The target is an EscE/YscE/SsaE family type III secretion system needle protein co-chaperone from Paraburkholderia.

Target sequence: MDLEQQLGNLRLADEHIARGRRLIEHQLQTVHKLKLKGDDADSAITLLQEMRVSLEAMMEHRAVIEETIAMIRIGKR

Starting minibinder sequence: DKERYQRILRRVVRLLIKLHEFEELGDEVDEEAVEKIEEEIAEVAEEVEELLDAKEMKEELLEAAEKGDVRELYKVLLEIIERVQEEMEKEAN

Nothing here has been measured; every structure and every outcome is a computed prediction.

Each trial alters the template, the best design so far, which at first is the starting minibinder. The first change is L9V, in the binder's helix 1, where leucine rests against target L47. If L9V is made, binding to the target is likely to be poorer. The altered binder cannot be placed reliably, so its contacts are unknown. Valine may be too short to reach L47, and the template keeps leucine.

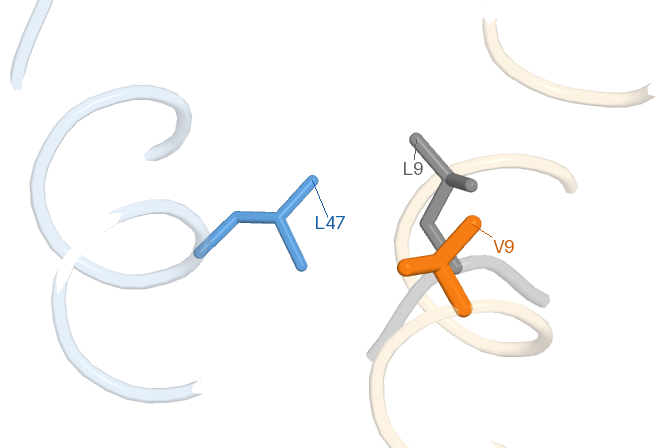
L9V beside target L47, with the old side chain in gray, the new one in orange and the target's residues in blue. Each close-up shows one of several predicted models, with close polar atoms joined by dashes; the description keeps to bonds found in a majority of the models.

E24H replaces a helix 1 glutamate that lies near the like charge of target E60. Predicted affinity is retained from the template. Histidine makes no lasting target contact, while binder E79 gains a salt bridge with target R19. The repulsion from E60 apparently costs little, and the change is set aside.

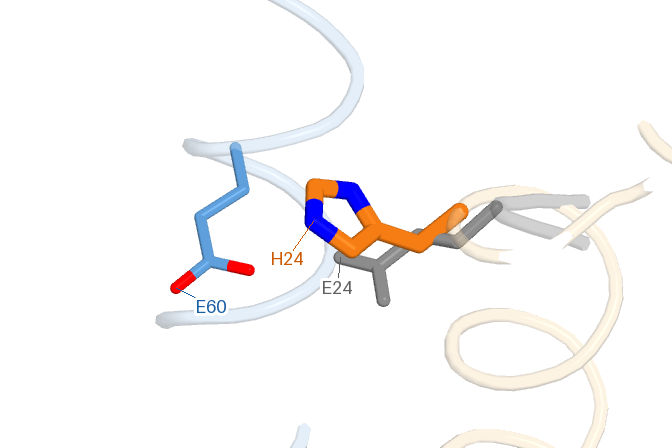
E24H with target E60.

L9M returns to the leucine that leans on target L47. If L9M is engineered into this binder, the target is expected to find it a tighter partner. Methionine keeps the contact, and binder R10 now also meets L47. Together with the valine result, this suggests that a long, flexible nonpolar side chain fits here best. L9M enters the template.

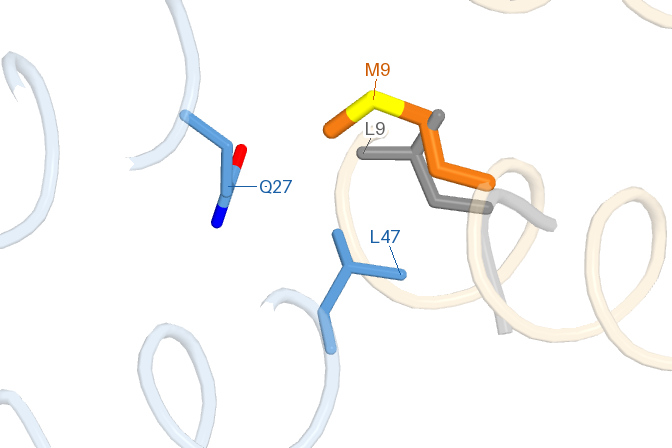
L9M with target Q27 and L47.

Q6R alters a helix 1 glutamine that only grazes target Q27, T30, S43, A44 and L47. The modeled complex suggests that Q6R greatly loosens binding relative to the template. No dependable arrangement of the two proteins emerges. With so many target residues nearby, there may be no room for a larger, charged side chain. Glutamine stays.

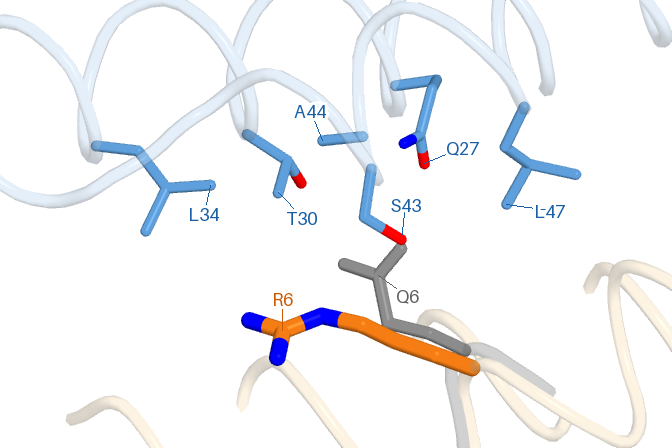
Q6R among target Q27, T30, L34, S43, A44 and L47.

E23M changes a helix 1 glutamate in faint contact with target H61. With this change, binding is likely to be comparable. Methionine settles against H61, but binder R71 stops packing there, binder L78 loses target M58, and binder E24 no longer sits close to target E60. The gains and losses may cancel, and the template is unchanged.

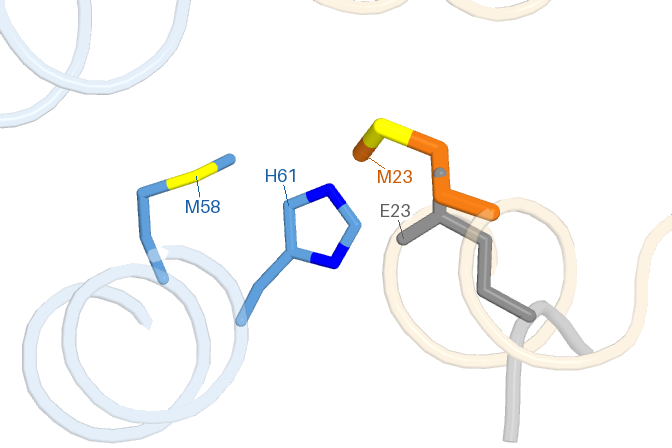
E23M with target M58 and H61.

L16V shortens a helix 1 leucine that brushes target S54 and M58. Predicted affinity is sharply diminished versus the template, and the binder's position on the target becomes uncertain. Such light contacts hardly explain the loss. Leucine may support the binder's own fold, or valine, which branches close to the backbone, may suit the helix poorly. Leucine is kept.

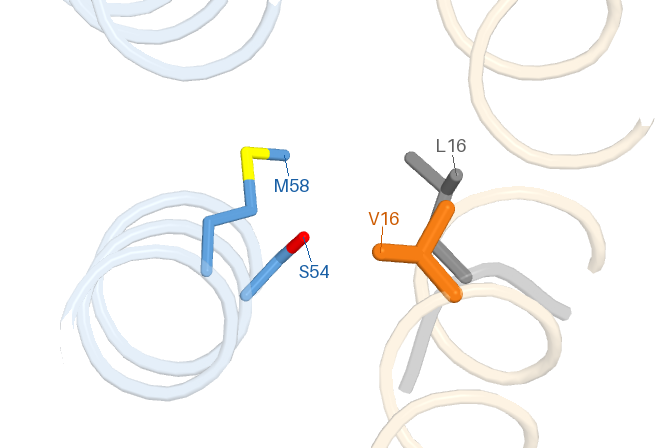
L16V with target S54 and M58.

In helix 4, E79Q removes the charge from a glutamate at the fringe of target R19. The target is expected to find this binder a looser partner. Glutamine is just as marginally in touch with R19, and binder R71 loses its packing against target H61. Opposite charges attract even without close contact, which may be why the template does better with glutamate.

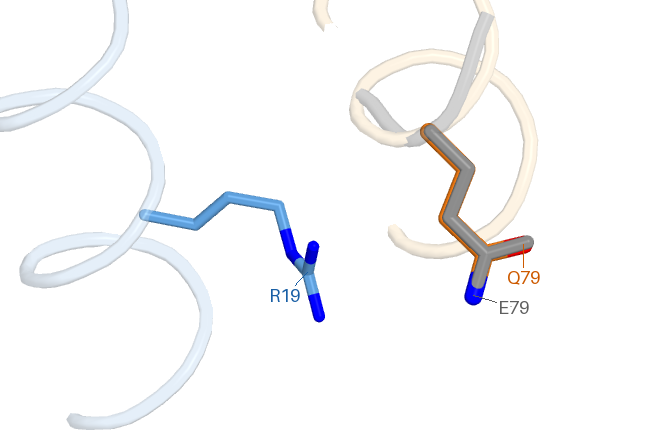
E79Q with target R19.

I17V trims a helix 1 isoleucine that lies against target V53 and S54. The model suggests that I17V loosens binding by a wide margin, and it offers no trustworthy placement of the binder. Valine has the same branching but one carbon fewer, so the likely cause is a gap in a closely fitted patch. Isoleucine remains.

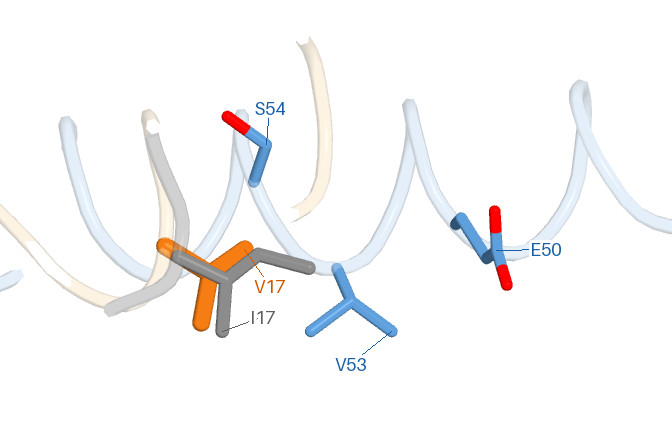
I17V with target E50, V53 and S54.

K75R exchanges a helix 4 lysine that skims target H16. If K75R is made, binding is likely to be better. Arginine keeps the positive charge and touches H16 just as lightly, so the contacts do not account for the gain. K75R joins L9M in the template.

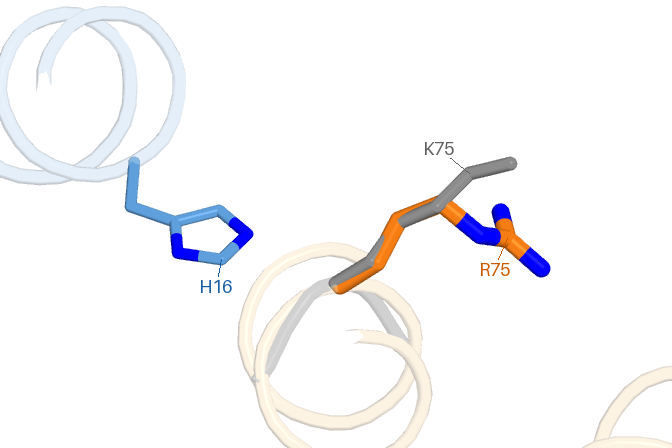
K75R with target H16.

R14Q replaces the helix 1 arginine that forms a salt bridge with target E50. Predicted affinity improves over the template. Glutamine holds E50 through a hydrogen bond instead. An exposed salt bridge is often worth little once the cost of shedding water and fixing a long side chain is paid, so a shorter, neutral partner may be more economical. R14Q is carried forward.

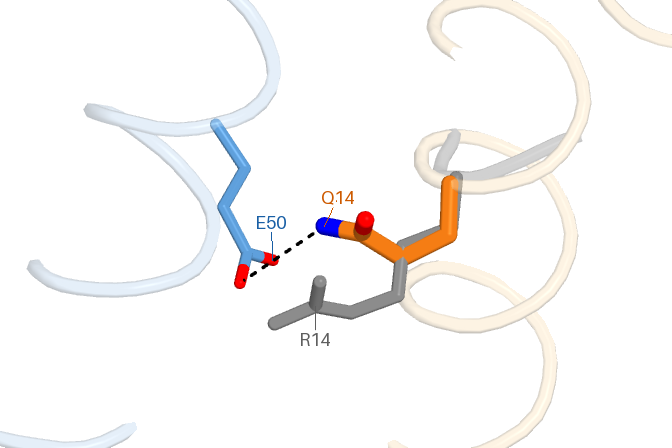
R14Q with target E50.

L78I rearranges the branching of a helix 4 leucine nestled among target H16, R19, L23 and M58. The target is expected to find the result a looser partner. Isoleucine keeps H16 and R19 but loses L23 and M58. Binder H20 also loses its hydrogen bond to target E60, and binder R71 and Y74 lose packing against target H61 and M58, respectively. Binder Q6 gains a hydrogen bond to target Q27, while binder K2 approaches the like charge of target K37. Leucine's shape seems to seat the wider interface, and it is retained.

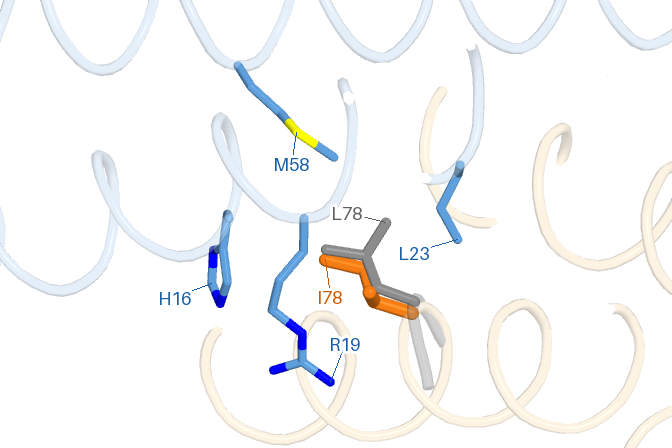
L78I among target H16, R19, L23 and M58.

R75T revisits helix 4, where the recently introduced arginine has only a glancing contact with target H16. The modeled complex suggests that R75T greatly tightens binding relative to the template. Threonine forms a hydrogen bond to H16. Its short side chain probably holds a hydroxyl where the histidine ring can use it, whereas neither lysine nor arginine engages the ring firmly. Threonine takes this position in the template.

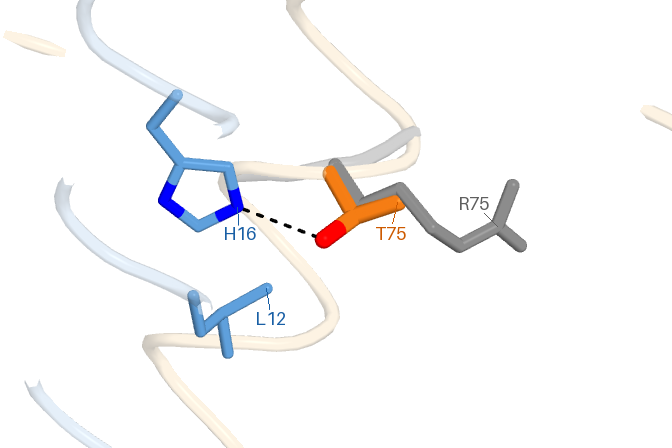
R75T with target L12 and H16.

R10Q changes a helix 1 arginine that lies along target L47 and forms a salt bridge with target E50. If R10Q is made, binding is likely to be comparable. Glutamine keeps the L47 contact but gives up the salt bridge, while binder Q6 now touches target S43 and hydrogen bonds to its backbone. Either the bridge adds little or the new contacts offset its loss. The template keeps arginine.

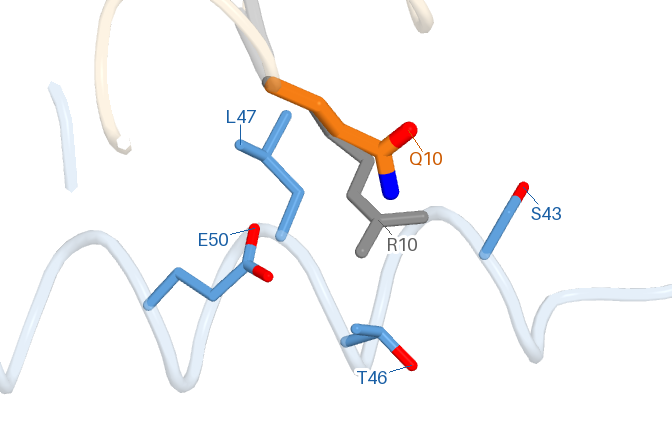
R10Q with target S43, T46, L47 and E50.

H20N replaces a helix 1 histidine that covers target A57 and hydrogen bonds to target E60. Predicted affinity is diminished versus the template. Asparagine still meets A57, but the bond to E60 is gone. Although it can donate hydrogen bonds, asparagine probably lacks the reach to make this one. Histidine stays.

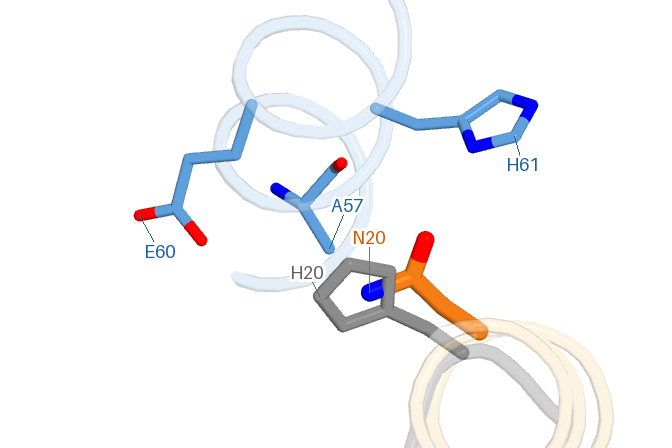
H20N with target A57, E60 and H61.

E89D shortens the helix 4 glutamate that hydrogen bonds to target H26. The target is expected to find this binder an essentially unchanged partner. Aspartate keeps the bond and also rests against H26, to which binder Q85 gains a hydrogen bond. Binder R10 and E82 add packing against target E50 and R19, respectively, but binder L78 loses target L23. Either acid seems able to serve H26, and the change is not adopted.

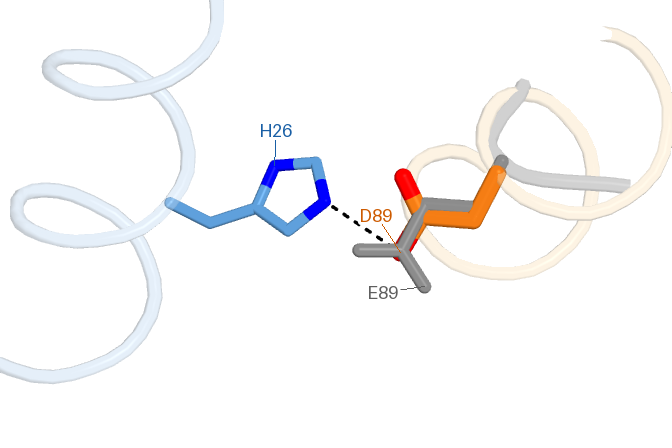
E89D with target H26.

Y74H puts a smaller ring in place of the helix 4 tyrosine that spans target H16 and M58. The modeled complex suggests that Y74H leaves binding about the same. Histidine keeps H16 and loses M58, which implies that this particular contact with M58 is dispensable. Tyrosine remains in the template.

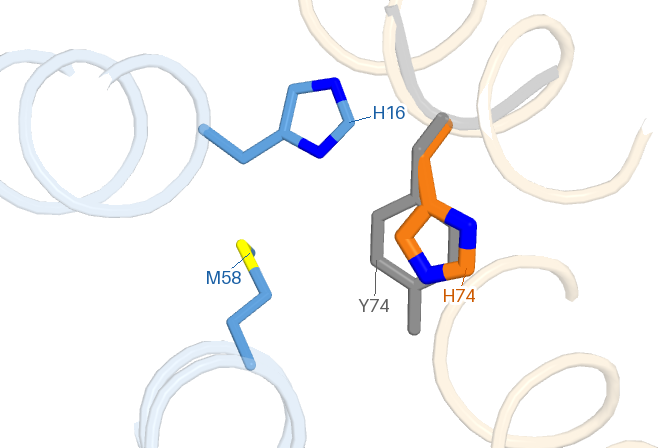
Y74H with target H16 and M58.

E39R reverses the charge of a helix 2 glutamate that has no persistent contact with the target. If E39R is made, binding is likely to be comparable. Arginine makes no lasting contact either, so the position probably lies too far from the interface to matter. The template is left as it is.

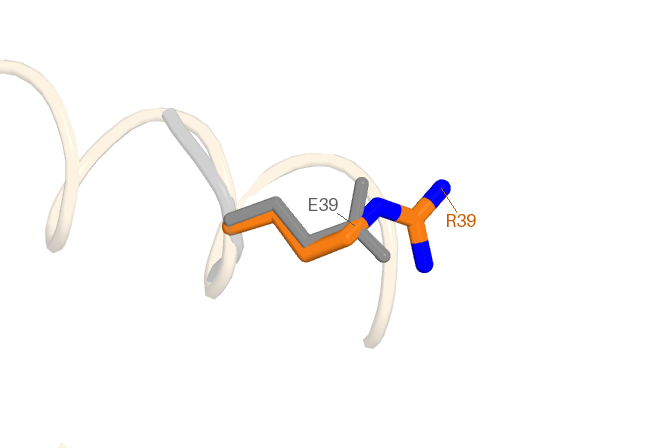
E39R, with no target residue near enough to be drawn.

The best design overall is the starting minibinder with L9M+R14Q+K75T, the threonine having arrived by way of arginine. It is predicted to bind far better than the start, and its interface is modeled with confidence.

Final sequence: DKERYQRIMRRVVQLLIKLHEFEELGDEVDEEAVEKIEEEIAEVAEEVEELLDAKEMKEELLEAAEKGDVRELYTVLLEIIERVQEEMEKEAN

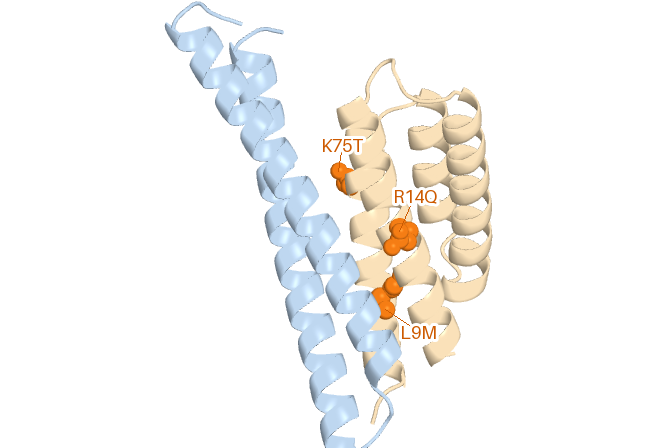
The whole final complex, with the target in pale blue, the binder in pale orange and the side chains that differ from the start as orange spheres.

For this target, the predictions favor a binder that presents closely fitted nonpolar side chains from helices 1 and 4. On helix 1, M9 and V13 cover target L47, with V13 extending to target E50 and M51, and I17 fits against target V53 and S54. On helix 4, L78 sits among target H16, R19, L23 and M58, and I81 adds to the cover of L23. Position 9 does best with methionine, and positions 17 and 78 are sensitive even to very similar replacements.

Around this core, the predictions favor polar groups with the right reach: binder T75 for target H16, binder Q14 for target E50 and binder H20 for target E60. Binder E82 pairs with target R19, and a negative charge at binder position 79 appears to help nearby. Binder R71 and Q85 hydrogen bond to target H61 and the backbone of target L23, respectively, though neither was varied. Either acid serves at binder position 89, and positions 10, 23, 24, 39 and 74 tolerate the substitutes tried.

The predictions disfavor valine at binder positions 9, 16 and 17, isoleucine at 78, asparagine at 20, glutamine at 79 and arginine at 6. Positions 6 and 16 call for particular care, since their light contact with the target conceals large predicted penalties for the changes tried there.